# Designing a minibinder against a chemoreceptor zinc-binding domain

The target was a chemoreceptor zinc-binding domain-containing protein from an unclassified member of the Bacteroidota. Its binding site was largely helical, with hydrophobic side chains lying beside positively charged lysines.

Target sequence: MNIDFYLAKHKHLMWKIRLKAFLIGLKDMEEKQVVSHHDCDLGKWLDNFAMNEYKNIEELKKLEKLHIKMHNVVADIVRVKNENNMEEACKLYKMMKAYSDNIIALLDIVDNKLKQIG

Starting minibinder, 94 residues: NKREFKIELLLDLVEDLIRISPGNKEKFKEVIDWLGENPDVFDIIILKRLLKRLKKFKKKYGMSEEEYEELKEFLKEMLKRKKKKKKKKKKKIN

All structures and binding effects described here came from computation, not measurement. Each trial made several replacements in the baseline, meaning the best binder so far, and was compared with it.

## Trial 1: D12W, L13Y, D16L

The D12W, L13Y, D16L variant was predicted to bind far less tightly than the baseline. All three positions lay in the binder's first helix. Asp12 had hydrogen-bonded to target Tyr93 and formed a salt bridge with target Lys97, Asp16 had paired with target Lys20, and binder Leu13 had rested against target Ile17 and Lys20. The variant could not be placed reliably, but losing acids opposite lysines while adding bulk was a plausible cause.

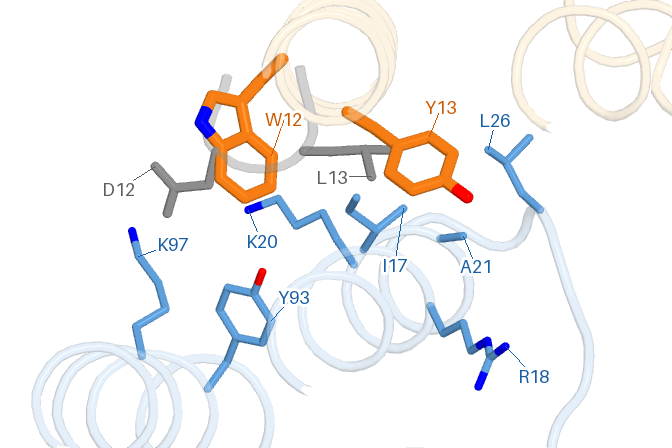
L13Y and D12W near target Ile17, Lys20, Tyr93 and Lys97, with old side chains gray, new ones orange and target residues blue. Throughout, dashed lines are the polar contacts of just the one model drawn; the description keeps to bonds found in a majority of the models.

## Trial 2: L9Y, D12Y

L9Y with D12Y brought a decline in predicted affinity. Binder Leu9 had sat against target Leu23, Ile24 and Tyr93. A tyrosine may have been too large there, and one at position 12 could not supply the aspartate's charge. The new pose was uncertain, so both explanations remained inferences.

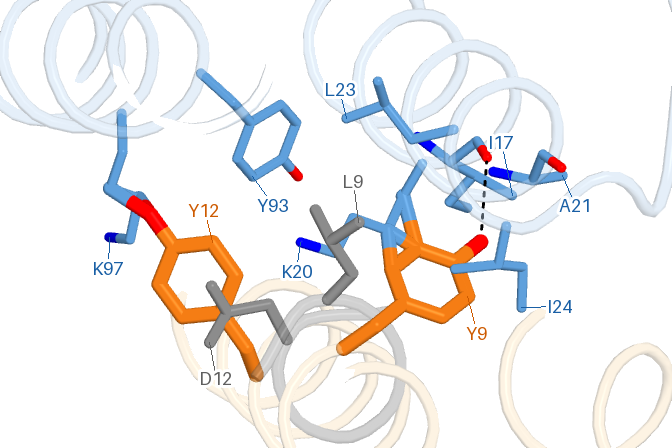
L9Y and D12Y near target Lys20, Leu23, Ile24, Tyr93 and Lys97.

## Trial 3: K25P, I45K

K25P and I45K together raised predicted affinity greatly, and the variant became the baseline. Neither position, in the binder's second and third helices respectively, held a steady contact with the target before or after. Elsewhere, binder Trp34 gained contact with target Lys27. Proline restricts the backbone and lysine favors solvent, so the pair may have acted through the binder's fold; the contacts alone hardly explained so large a gain.

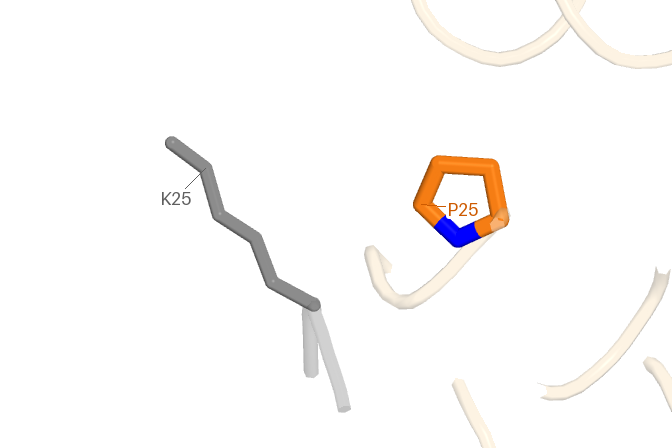
K25P, with the old binder laid onto the new pose and no target residue close enough to draw.

## Trial 4: D12N, D16L, N38E

After D12N, D16L and N38E, predicted binding was sharply reduced. In this baseline, binder Asp16 paired with both Lys16 and Lys20 of the target, while binder Asn38 lay against target Leu26. No dependable pose emerged. Asparagine keeps roughly the shape of aspartate without its charge, so the result suggested that the acids mattered, although placing glutamate beside a leucine could also have hurt.

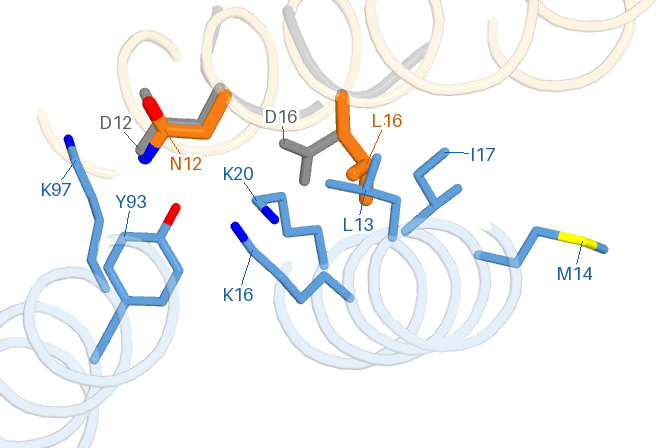
D16L and D12N, laid onto the earlier design's pose, near target Lys16, Lys20, Tyr93 and Lys97.

## Trial 5: F5R, L9Y, D16W, R19I

What F5R, L9Y, D16W and R19I produced was much weaker predicted binding, with no trustworthy pose. Binder Phe5 had occupied a largely hydrophobic patch of target Met86, Ala89, Cys90 and Tyr93, an unpromising place for arginine. The variant also enlarged position 9 and removed the acid at 16. Replacing binder Arg19 removed a like charge near target Lys16, but any benefit was hidden in the total.

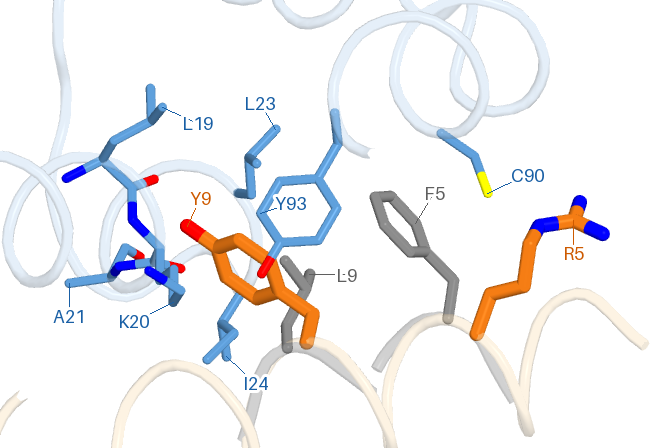
L9Y and F5R, laid onto the earlier design's pose, near target Leu23, Ile24, Cys90 and Tyr93.

## Trial 6: L9I, L17N

The L9I, L17N variant was expected to bind less tightly than the baseline. Binder Ile9 kept the leucine's partners and also reached target Lys20. Binder Leu17 had packed against target Ile17, which the smaller, polar asparagine only grazed, and binder Val41 lost contact with target Leu26. Poorer hydrophobic packing at position 17 seemed the likelier cause, though it was not tested alone.

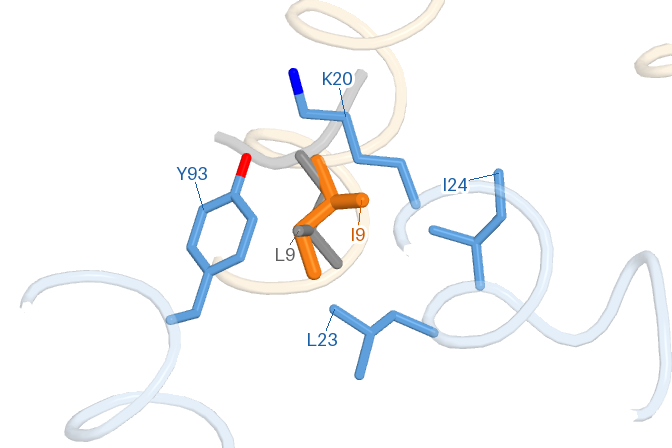
L9I beside target Lys20, Leu23, Ile24 and Tyr93.

## Trial 7: D12W, I20Y, W34E

D12W, I20Y and W34E caused a steep decline in computed affinity. Binder Ile20 had fitted against target His10, Leu13 and Met14, where tyrosine may have been crowded. Glutamate removed the binder's Trp34 ring from beside target Lys27, and the Asp12 salt bridge was given up again. Without a reliable pose, the loss could not be apportioned.

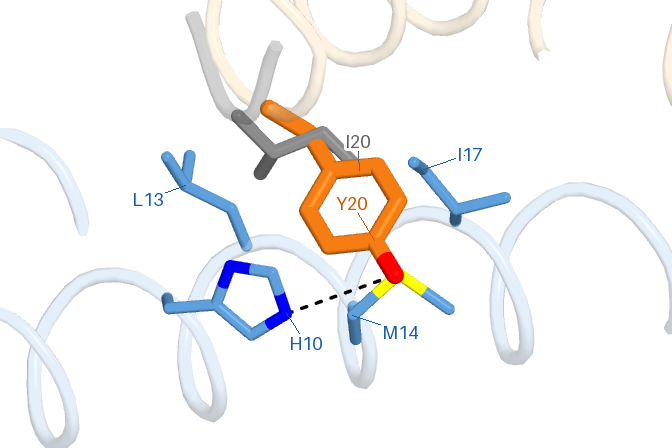
I20Y beside target His10, Leu13, Met14 and Ile17.

## Trial 8: L9V, I20V, E37K, L71T

L9V, I20V, E37K and L71T left predicted affinity about unchanged, and the baseline stayed. Both binder valines kept their predecessors' partners, with Val9 adding target Lys20 and Val20 adding target Ile17. Binder Leu10 lost its contact with target Ile24, while positions 37 and 71 had no lasting contacts. Smaller hydrophobic side chains thus appeared acceptable at 9 and 20.

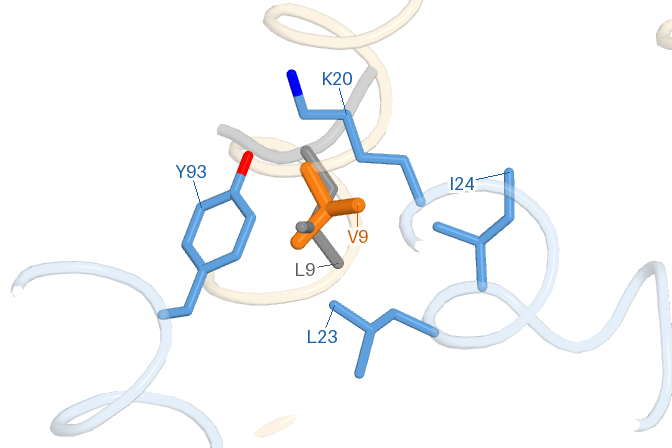
L9V beside target Lys20, Leu23, Ile24 and Tyr93.

## Trial 9: F5L, E8D

Following F5L and E8D, modelled binding was greatly reduced and the pose became uncertain. Binder Glu8 had lain against target Tyr93 and formed salt bridges with target Lys94 and Lys97. Aspartate retained the charge with less reach, while leucine at position 5 retained hydrophobicity without the broad ring. Either chemically conservative replacement might therefore have failed to span the gap to its partners.

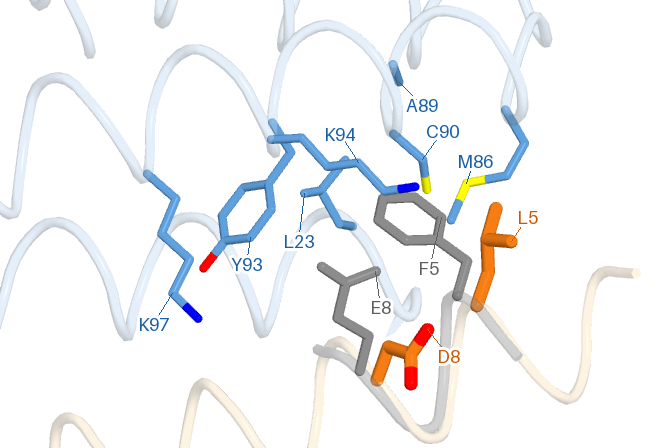
F5L and E8D near target Met86, Cys90, Tyr93, Lys94 and Lys97.

## Trial 10: L9V, E15I, R19H, I20V

The combination of L9V, E15I, R19H and I20V produced far weaker predicted binding. Binder Val9 packed as in trial 8, but Val20 lost target His10 and Met14, and His19 only brushed target Leu13. The salt bridge from binder Asp16 to target Lys16 disappeared, as did the contact of binder Trp34 with target Lys27.

Position 15 made no steady contact. Since both valines had been tolerated earlier, suspicion fell on E15I, R19H or the combination.

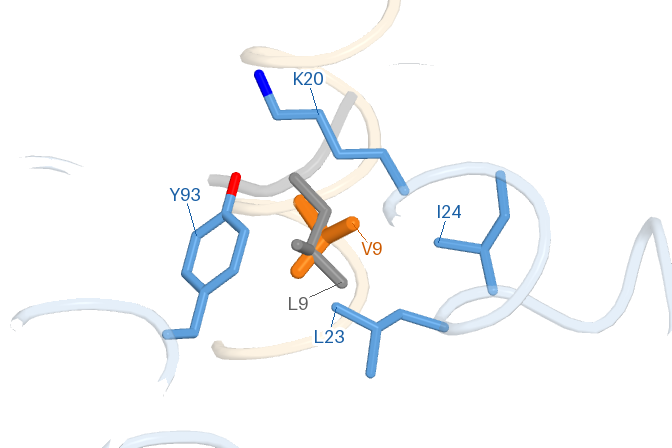
L9V with target Lys20, Leu23, Ile24 and Tyr93 around it.

## Trial 11: L9V, I32K, K92D

The L9V, I32K, K92D variant was predicted to bind more tightly and became the baseline. Binder Val9 again met target Lys20, Leu23, Ile24 and Tyr93. Binder Leu13 gained target Ala21, while binder Trp34 lost target Lys27. Positions 32 and 92, in the second and fourth helices, had no stable target contacts. L9V had now accompanied neutral, unfavorable and favorable results, so it could not take the credit alone.

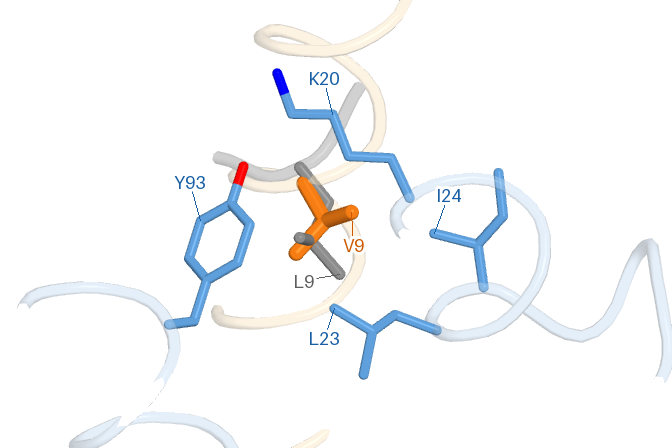
L9V among target Lys20, Leu23, Ile24 and Tyr93.

## Trial 12: L71T, K82Q, K89G

L71T, K82Q and K89G brought a decline in expected affinity. These positions in the binder's fourth helix had no steady target contacts in either design, although binder Leu13 lost target Ala21. Threonine and especially glycine favor helices less than the residues they replaced, so a less stable helix was possible. The contacts offered no direct explanation.

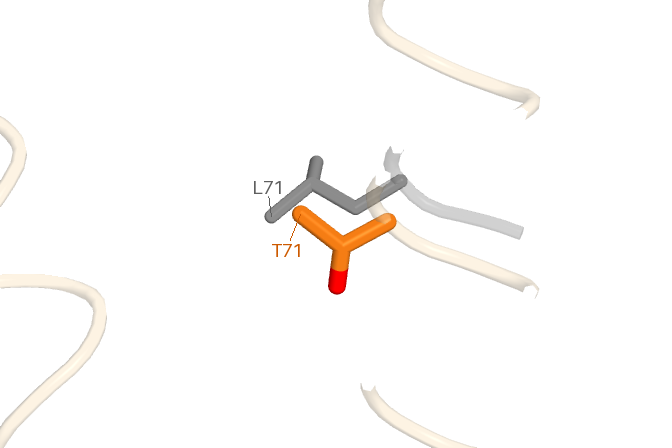
L71T, with no target residue close enough to draw.

## Trial 13: R19H, I20V, K27A

R19H, I20V and K27A kept predicted affinity about the same and were not carried forward. Binder His19 preserved contact with target Leu13 without arginine's like charge near target Lys16. Binder Val20 touched target His10 and Leu13, and alanine gave up binder Lys27's marginal contact with target His10. The tolerance of His19 with Val20 made E15I the stronger suspect in trial 10, although the baselines differed.

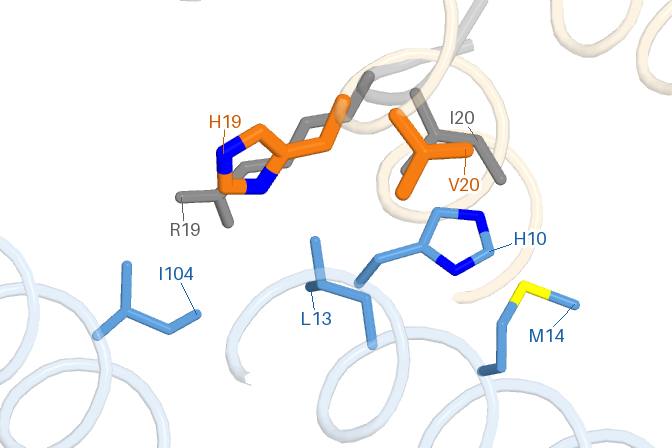
I20V and R19H near target His10, Leu13, Met14 and Ile104.

## Trial 14: K27A, W34F

With K27A and W34F, computed binding was essentially unchanged, and the baseline was retained. Binder Phe34 lay against target Leu26 as the tryptophan had in this baseline, suggesting that a smaller aromatic ring sufficed. Removing the light touch of binder Lys27 on target His10 again had no apparent cost.

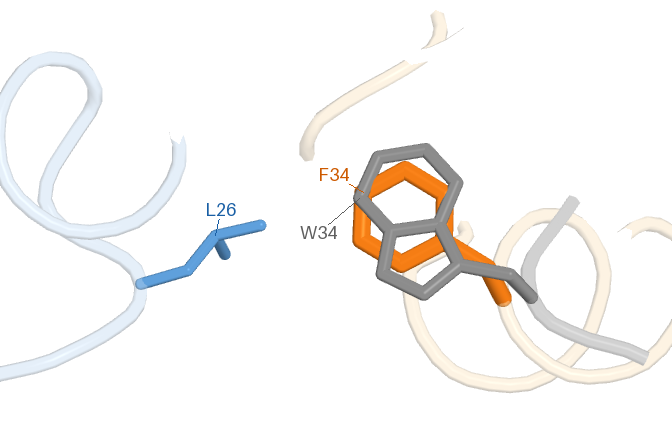
W34F beside target Leu26.

## Trial 15: K2E, R19H, P39A, K91S

K2E, R19H, P39A and K91S produced tighter predicted binding, and all were carried forward. Binder Glu2 kept contact with target Met86, and His19 with target Leu13, while positions 39 and 91 held no steady contacts. Binder Lys6 gained target Ile24, but binder Phe5 lost target Ala89 and binder Glu8 lost its salt bridge to target Lys97.

Less positive charge facing a lysine-rich site may have helped, as may removing a proline from the second helix. R19H had not brought a gain in its earlier combinations, and no replacement was isolated.

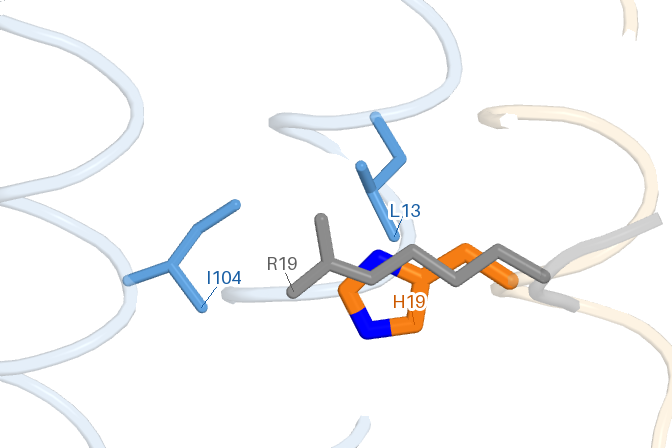
R19H near target Leu13 and Ile104.

## Trial 16: K6L, L10G, D43T

The K6L, L10G, D43T variant was predicted to bind far less tightly than the baseline. Binder Leu6 still touched target Ile24, but Gly10 scarcely did, and loop position 43 had no steady contact. Binder Leu13 also lost target Ala21. Glycine removed a hydrophobic side chain and may have loosened the first helix, a loss that new contacts from binder Phe5 and Asn38 apparently did not offset.

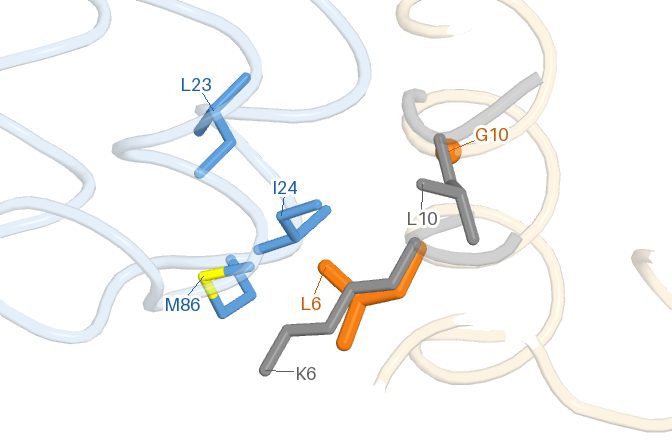
K6L and L10G near target Leu23, Ile24 and Met86.

## The final design

The best design came from trial 15. It carried K2E, L9V, R19H, K25P, I32K, P39A, I45K, K91S and K92D, had a confidently modelled interface, and was predicted to bind far more tightly than the start.

Final sequence: NEREFKIEVLLDLVEDLIHISPGNPEKFKEVKDWLGENADVFDIKILKRLLKRLKKFKKKYGMSEEEYEELKEFLKEMLKRKKKKKKKKKSDIN

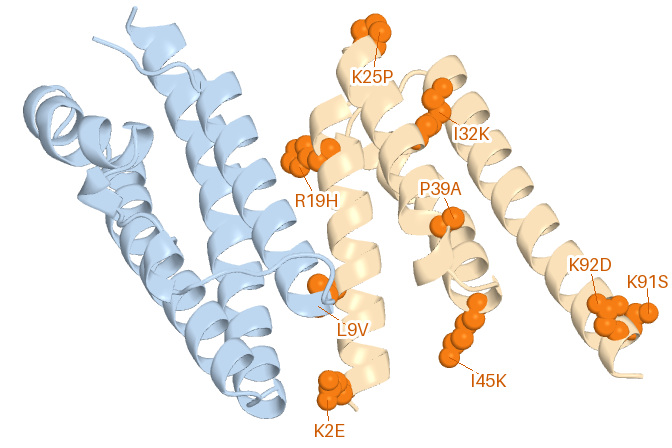
The final complex, with the target pale blue, the binder pale orange and side chains differing from the start as orange spheres.

## What this target wanted from a binder

The predictions favored a first helix that laid hydrophobic side chains along the site. Binder Phe5 covered target Met86, Cys90 and Tyr93; Val9 and Leu10 met target Ile24; Leu13 and Leu17 met target Ile17; and a branched aliphatic residue at 20 met target His10 and Leu13. From the second helix, an aromatic residue at 34 and Val41 covered target Leu26.

They also favored acids opposite the target's lysines: binder Asp12 with target Lys97 and Tyr93, and binder Asp16 with target Lys16 and Lys20. Histidine was acceptable at binder position 19. Every gain included replacements outside the interface, so the supporting helices appeared to matter too.

The changes to avoid, judged only from combinations, were removing either aspartate, replacing Phe5, shortening Glu8, putting tyrosine at 9 or 20, and giving up the leucines at 10 or 17.